# Mutating a nanobody against a YCII-related domain protein

The nanobody covered a patch of an actinomycete YCII-related domain protein where helices lie beside β-strands. This surface mixes aromatic and aliphatic side chains with polar and acidic ones. Every structure and binding outcome below was computed, and none was measured.

Target sequence: MKYLLIMHMDPALWESLAAERQQEVFDGHDTFQEVIRESGEMVVTKALDFPVNTVTVKVRNGAVETAQGPYVPHESFLCGYYVVDVPSKERAVELAALIPDAKLTAVEVREVIHEAGAVV

Starting nanobody, numbered sequentially rather than by an antibody scheme: QVQLQESGGGLVAAGGSLRLSCAASGNFDPRDPMGWYRQAPGKERELVASINFGGGTFYADSVKGRFTISRDNAKNTVYLAMASLKPEDTAVYYCAASKEDGWAAPYGYIKNPDYWGQGTQVTVSS

Here is the predicted structure of the unmutated complex.
Amino acid sequence: MKYLLIMHMDPALWESLAAERQQEVFDGHDTFQEVIRESGEMVVTKALDFPVNTVTVKVRNGAVETAQGPYVPHESFLCGYYVVDVPSKERAVELAALIPDAKLTAVEVREVIHEAGAVV
Amino acid sequence: QVQLQESGGGLVAAGGSLRLSCAASGNFDPRDPMGWYRQAPGKERELVASINFGGGTFYADSVKGRFTISRDNAKNTVYLAMASLKPEDTAVYYCAASKEDGWAAPYGYIKNPDYWGQGTQVTVSS
């Protein structure tokens, strides 16, 4: 079964952290990736750019409209994700708890119901 | 095969300012992060500031609010604007670049630099 582990960033919280705490988050992601690579559970991970660099696209009455910033402004934003292939939802939750973001903000666990194309 | 050339170091009074520059040449990938480390006498090198191709930055706590890193991607050049300099900022400043692009990449963090400059001395007098 494949699960999306969804990390969110709170820029104010992030900026309030000492640099050593920020480094621990980066190192914690490296450690987590080693765990799921060794277990064979890792499918893919993506880290995303900051939300200020987002372009939101809409089409209304056949016209393409663009705006800077995310569609729903919020204190926290999607900053990245993992896809894991695991035997159960319980295992996906266990893995999510190892992600450093779970201690700062949260990690959402959501099942992948459909996938198509090449995973890159 | 990658060459990092620093400039802009020198002697400055406390409270003063300096601007360091570092140009990358050779087989440098323009998308690789660049940054500045420093080494004070008797201490290990420490990351001061780093920046990725997209402008994501990382700063050591000791320099936040006083130092600004910037990058000219067209010139493969990174700059460190240093203001409100303190005697504690006295060190050899090294330009660094890394091929490592892990989960820290959006934040501009450099964990293990692959390339180093020769260093430039910054001396802050009291």

In the starting model, CDR3 supplied most of the contacts, with W103 lying against the target's strands and A104, Y107 and Y109 gathered around target F26. F58 in CDR2 and D61 in the framework met the region around target A19. Each round mutated the current lead, initially this design, and was compared with it.

## Round 1: Y109→H

With Y109→H in CDR3, the binder was expected to bind less tightly. The tyrosine had packed against target Q23 and F26. The smaller histidine ring may have covered them less well in this setting, but the variant could not be placed reliably on the target. The mutation was dropped.

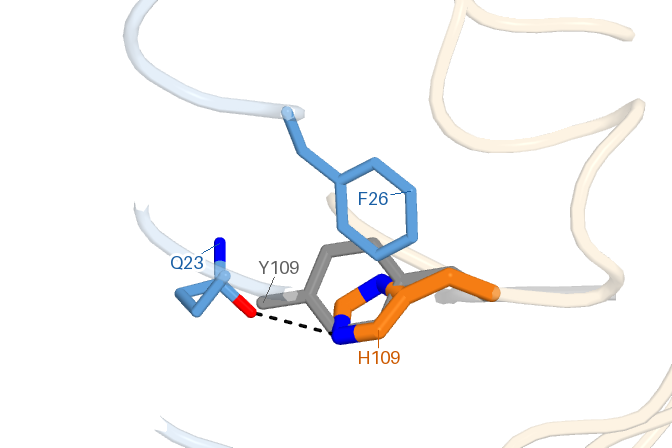
Y109→H beside target Q23 and F26, with the old side chain gray, the new one orange and target residues blue. In every panel, a dashed line is a polar contact in that particular model; the text follows the consensus of the predictions, so the two can differ.

## Round 2: F58→Y, Y59→R and Y109→F

With F58→Y, Y59→R and Y109→F, the binder was predicted to bind the target less avidly, and the set was discarded. F58 had rested on target A19, Q22, Q23 and F26, Y59 had only grazed A19, and Y109 had lain against Q23 and F26. Both aromatic swaps were conservative, while arginine added a charge. With three changes and no dependable model, the cause stayed open.

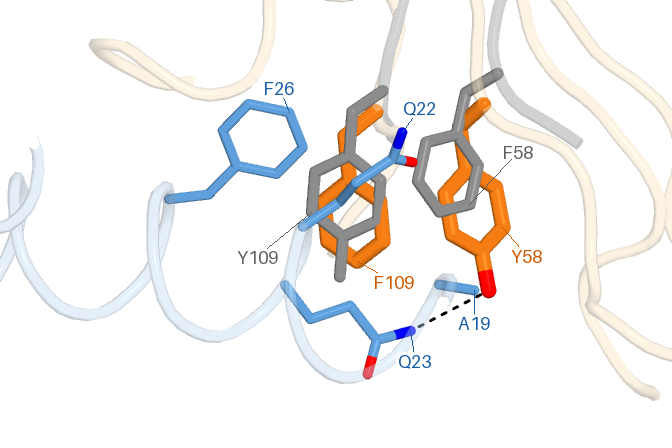
F58→Y and Y109→F with target A19, Q22, Q23 and F26.

## Round 3: K111→Y

The predicted outcome of K111→Y was a less stable complex. This CDR3 lysine had formed salt bridges with target D27 and D30, which a neutral tyrosine cannot replace. Lost charge pairing was a plausible cause, although the new arrangement was uncertain. Lysine stayed.

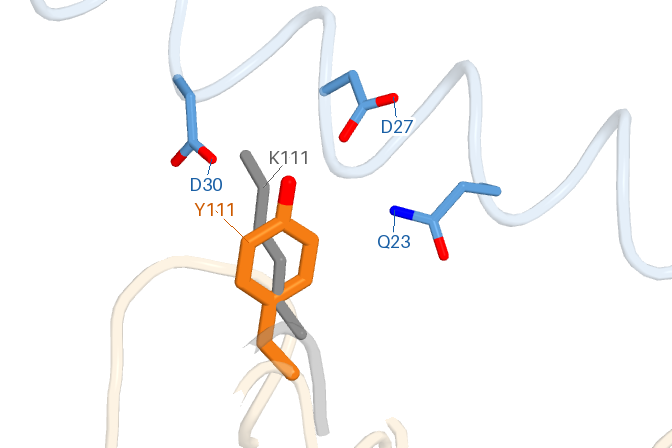
K111→Y with target Q23, D27 and D30.

## Round 4: Y59→S

With Y59→S in CDR2, the binder was expected to bind about as tightly. The tyrosine had hardly reached target A19, so removing its ring probably cost little. The serine variant's position on the target was unresolved, and it was not kept.

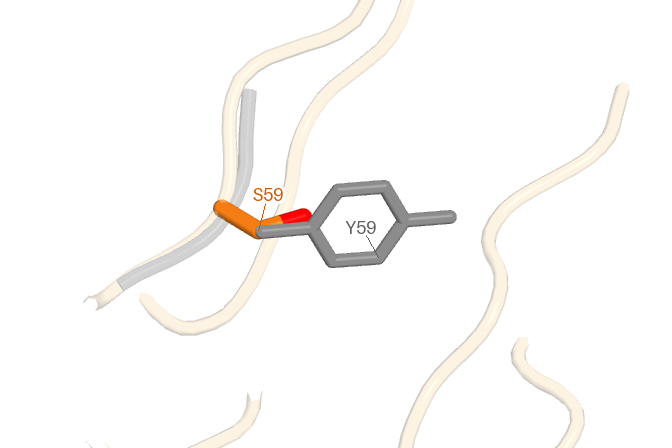
Y59→S, with no target residue near enough to draw.

## Round 5: A104→N

With A104→N in CDR3, the binder was predicted to bind much as before. Alanine had touched only target F26. A somewhat larger, polar side chain seemed tolerable here, though no trustworthy model showed what it met. The current lead was unchanged.

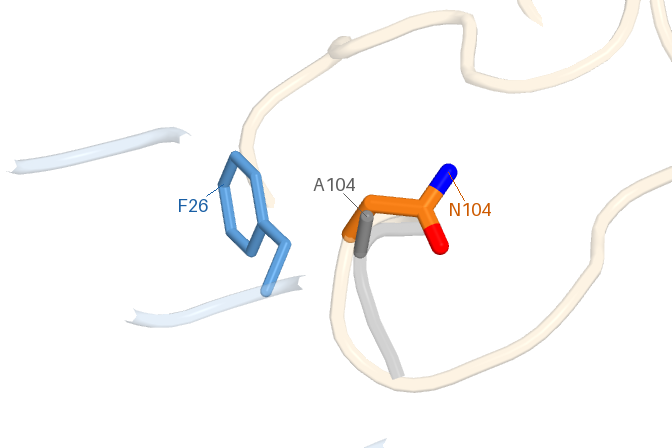
A104→N next to target F26.

## Round 6: Y109→N

Y109→N was predicted to destabilize the complex and was rejected. Like histidine in round 1, asparagine offered less surface than tyrosine for packing on target Q23 and F26. That reading remained an inference, since the variant's contacts could not be established.

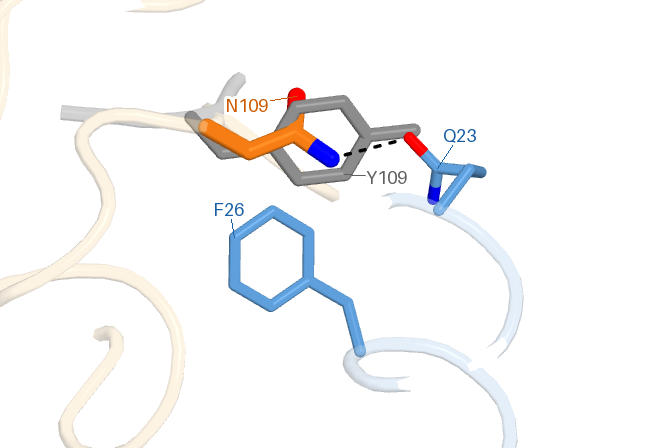
Y109→N with target Q23 and F26.

## Round 7: Y59→A, Y107→E and Y109→A

With Y59→A, Y107→E and Y109→A, the binder was expected to bind less tightly. Y107 in CDR3 had nestled among target W14, F26 and F50, an aromatic cluster ill suited to a charged glutamate. The alanines also removed Y109's packing and Y59's marginal contact. No convincing placement emerged to separate these effects, and none of the mutations was kept.

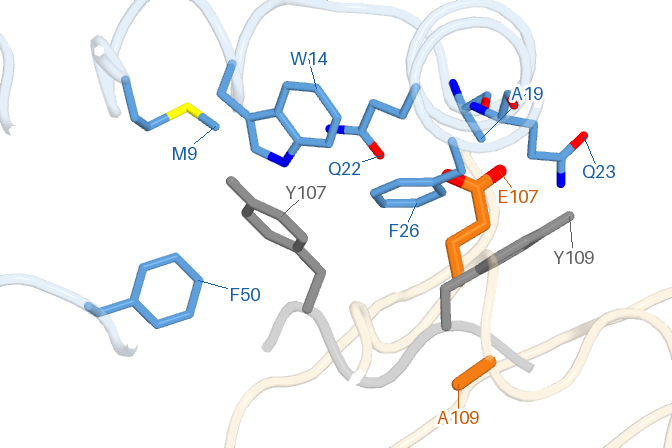
Y107→E and Y109→A, overlaid on the earlier design's pose, with target M9, W14, A19, Q22, Q23, F26 and F50.

## Round 8: P106→Y, Y107→V and Y109→I

With P106→Y, Y107→V and Y109→I, the binder was predicted to bind less avidly, so the current lead stood. P106 in CDR3 had packed on target A47 and L48. Valine and isoleucine were hydrophobic but lacked the flat rings that had met target F26, and replacing proline could have altered the loop's shape. The modelled complex was too uncertain to choose between these explanations.

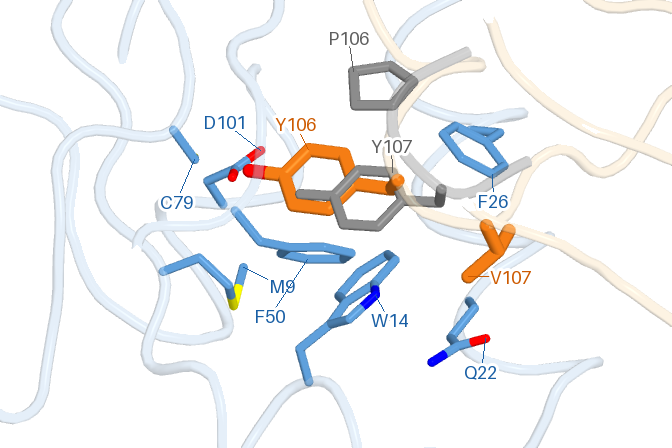
P106→Y and Y107→V with target M9, W14, Q22, F26, F50, C79 and D101.

## Round 9: P30→E

P30→E was predicted to leave the complex about as stable. Neither proline nor glutamate at this CDR1 position made a steady contact with the target. Elsewhere, binder P106 lost its packing on target L48, apparently at little cost. The mutation was set aside.

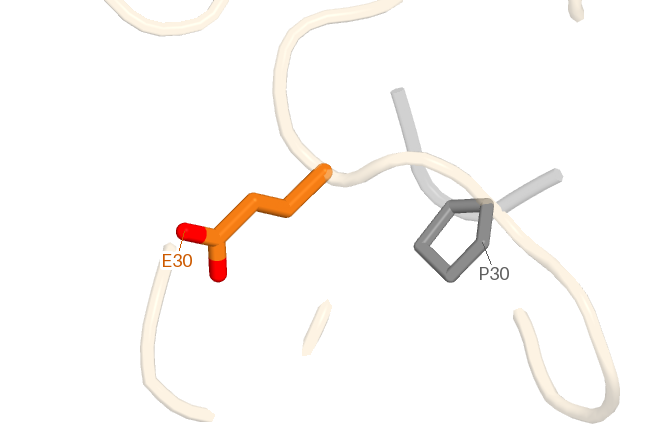
P30→E, with no target residue close enough to show.

## Round 10: F58→L, W103→R and Y109→L

With F58→L, W103→R and Y109→L, the binder was expected to bind less tightly. W103 had packed against target M7, H29, K46, A47, C79, G80 and Y82 and hydrogen-bonded to T45. Arginine would bring positive charge near target K46, and the leucines removed two rings from around target F26. These were only candidate causes, as the variant lacked a reliable model. It was dropped.

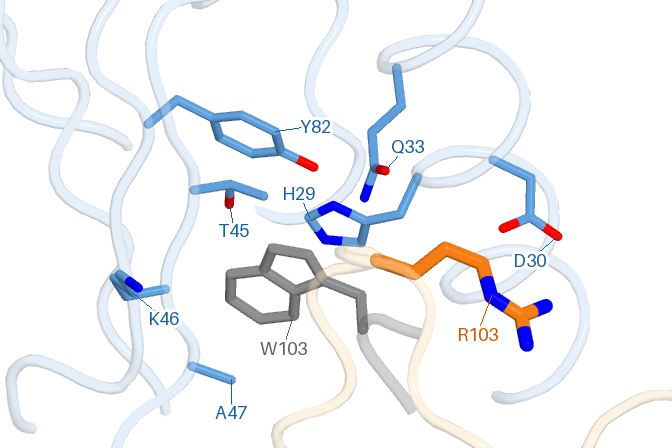
W103→R with target H29, D30, Q33, T45, K46, A47 and Y82.

## Round 11: W103→G, P106→W and Y107→N

With W103→G, P106→W and Y107→N, the binder was predicted to bind less avidly. Glycine left nothing to fill W103's site, and asparagine gave up the ring among the target's aromatics. Whatever tryptophan did in place of the proline on target A47 and L48, it apparently did not compensate. The binding geometry was undetermined, and the set was rejected.

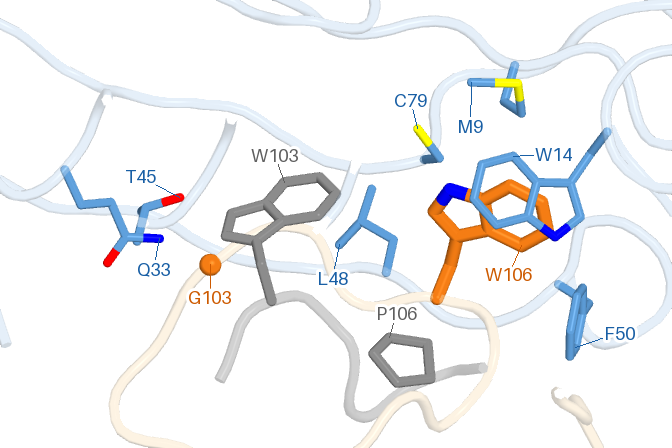
W103→G and P106→W with target M9, W14, Q33, T45, L48, F50 and C79.

## Round 12: W103→M, A104→Y and Y107→L

The predicted outcome of W103→M, A104→Y and Y107→L was a less stable complex. Methionine and leucine preserved hydrophobicity but not the aromatic shapes, and methionine lacked the indole NH available to target T45. Tyrosine added bulk where alanine had touched target F26. Without a credible structure, no single mutation could be blamed, and the starting design remained the current lead.

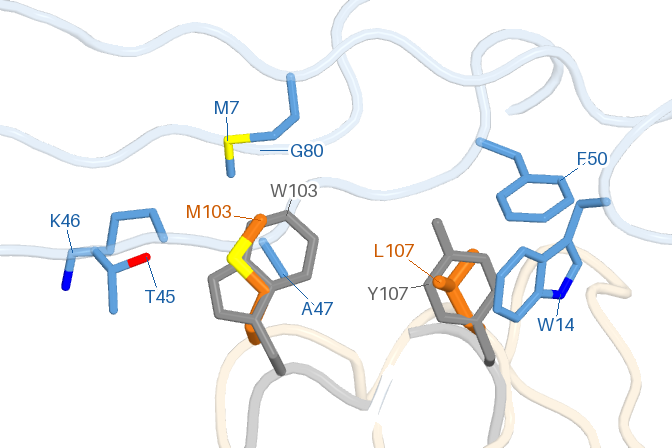
W103→M and Y107→L with target M7, W14, T45, K46, A47, F50 and G80.

## Round 13: P106→Q

With P106→Q, the binder was expected to bind more tightly. Proline had simply packed on target A47 and L48, whereas glutamine kept the A47 contact and hydrogen-bonded to the L48 backbone. Proline has no hydrogen-bond donor, so satisfying this stretch of strand backbone probably explained the gain. The variant became the current lead.

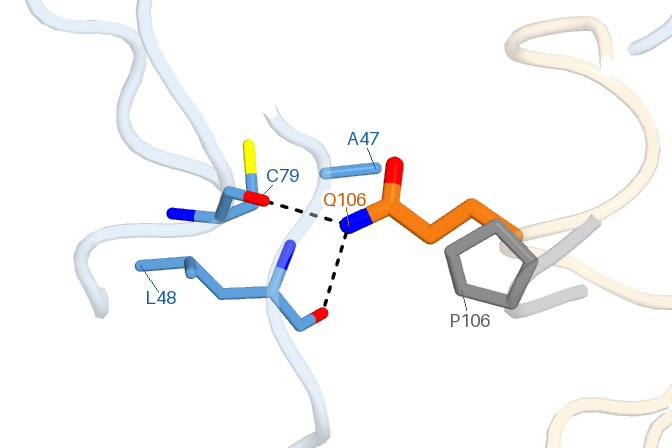
P106→Q with target A47, L48 and C79.

## Round 14: G54→R, Y107→N and Y109→H

With G54→R, Y107→N and Y109→H, the binder was predicted to bind far less avidly, and the set was discarded. G54 in CDR2 had made a backbone hydrogen bond to target N53. In the current lead, Y107 had packed on target W14 and F26, and Y109 on Q23 and F26. Shrinking both tyrosines could have uncovered F26, or arginine could have crowded CDR2, but no reliable model showed either.

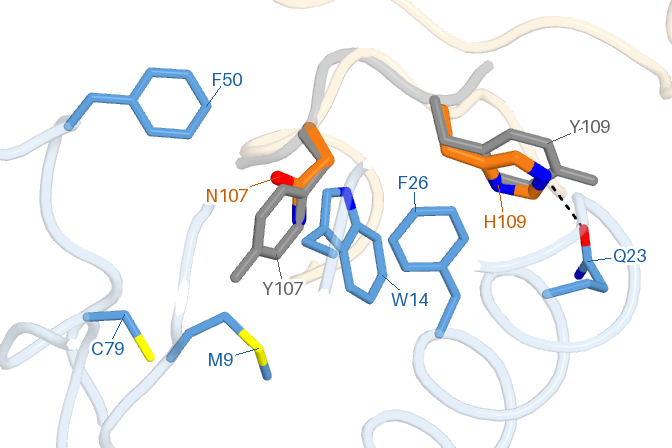
Y107→N and Y109→H with target M9, W14, Q23, F26, F50 and C79.

## Round 15: G54→N

G54→N was predicted to stabilize the complex. Asparagine retained glycine's backbone hydrogen bond to target N53 and added packing and a hydrogen bond with target D49. Its short amide seemed well matched to the nearby aspartate. The mutation joined Q106 in the current lead.

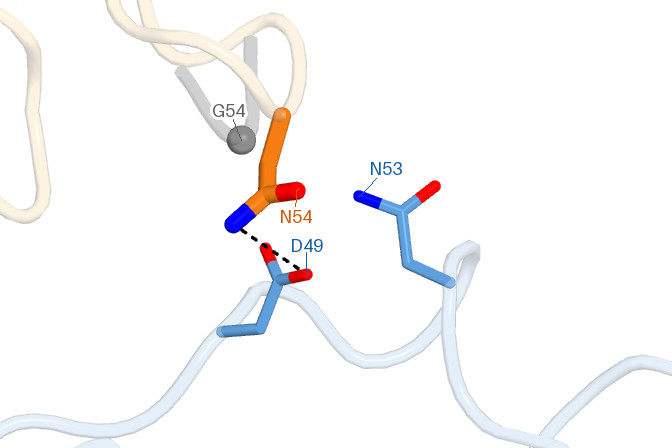
G54→N with target D49 and N53.

## Round 16: K111→L

With K111→L, the binder was expected to bind far less tightly. Leucine, like tyrosine in round 3, could not form lysine's salt bridges to target D27 and D30. The variant's placement was doubtful, but both results suggested that this acidic patch suited a positive charge better than a hydrophobic group. Lysine was retained.

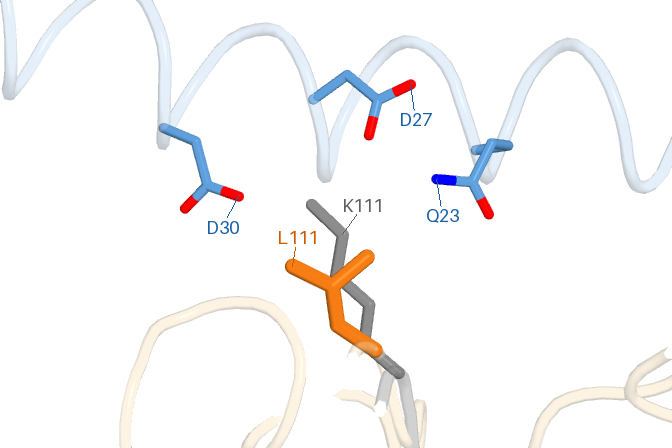
K111→L with target Q23, D27 and D30.

## Round 17: F58→W, A104→Y and Y109→H

With F58→W, A104→Y and Y109→H, the binder was predicted to bind far more avidly, and all three were carried forward. W58 kept phenylalanine's packing on target A19, Q23 and F26 and added a hydrogen bond to Q22. Where alanine had reached only F26, Y104 packed on target V25, F26, H29, C79 and D101 and hydrogen-bonded to D101. H109 gave up tyrosine's contact with target Q23, stayed on F26 and hydrogen-bonded to D30.

Elsewhere, binder W103, Q106 and Y107 gained packing on target T45, F50 and F77, respectively. Binder N54 lost its contacts with target D49, and binder K64 lost a hydrogen bond to the target L17 backbone.

No mutation could take sole credit. H109 had been unfavorable alone, and Y104 had appeared in an unfavorable set that removed W103 and Y107, so their value probably depended on their neighbors.

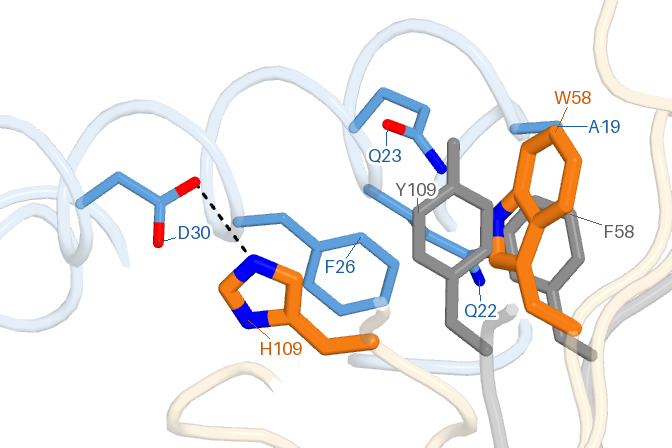
F58→W and Y109→H with target A19, Q22, Q23, F26 and D30.

## The best design

The round 17 variant, carrying G54→N, F58→W, A104→Y, P106→Q and Y109→H, was the best overall. Its interface was modelled with confidence, and it was predicted to bind far more tightly than the starting nanobody.

Its sequence: QVQLQESGGGLVAAGGSLRLSCAASGNFDPRDPMGWYRQAPGKERELVASINFNGGTWYADSVKGRFTISRDNAKNTVYLAMASLKPEDTAVYYCAASKEDGWYAQYGHIKNPDYWGQGTQVTVSS

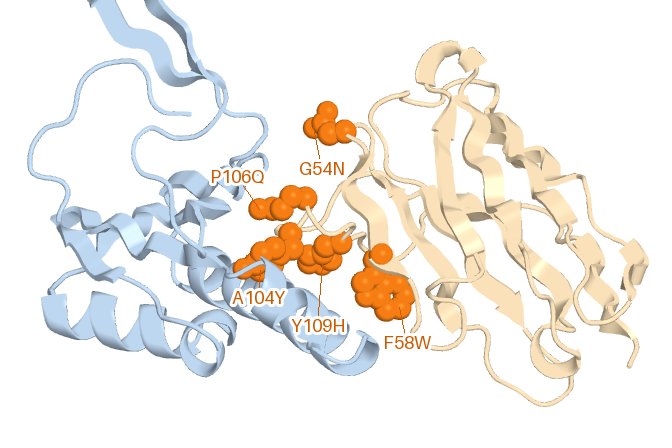
The whole final complex, with the target pale blue, the binder pale orange and side chains that differ from the start as orange spheres.

## What this target wants from a binder

The predictions favored aromatic rings around target F26, supplied by binder W58, Y104, Y107 and H109. Three of these also formed hydrogen bonds: W58 to target Q22, Y104 to D101 and H109 to D30. Binder Y107 extended the packing to target W14, F50 and F77, while binder W103 made broad contact with the strands and D61 held the target A19 backbone.

Amides were favored at binder 106, which in the final model bonded to the backbone of target L48 and C79, and at binder 54, although its contact with target D49 did not persist. Lysine was preferred at binder 111, with a caveat: in the final model it sat near the like-charged target R37 instead of pairing with D27 and D30.

The predictions argued against hydrophobic replacements for binder K111 and against shrinking Y109 on its own. Every set that replaced binder W103 or Y107 also fared worse, though neither was changed in isolation. The single mutations at binder 30 and 59, at or beyond the edge of the interface, made little predicted difference.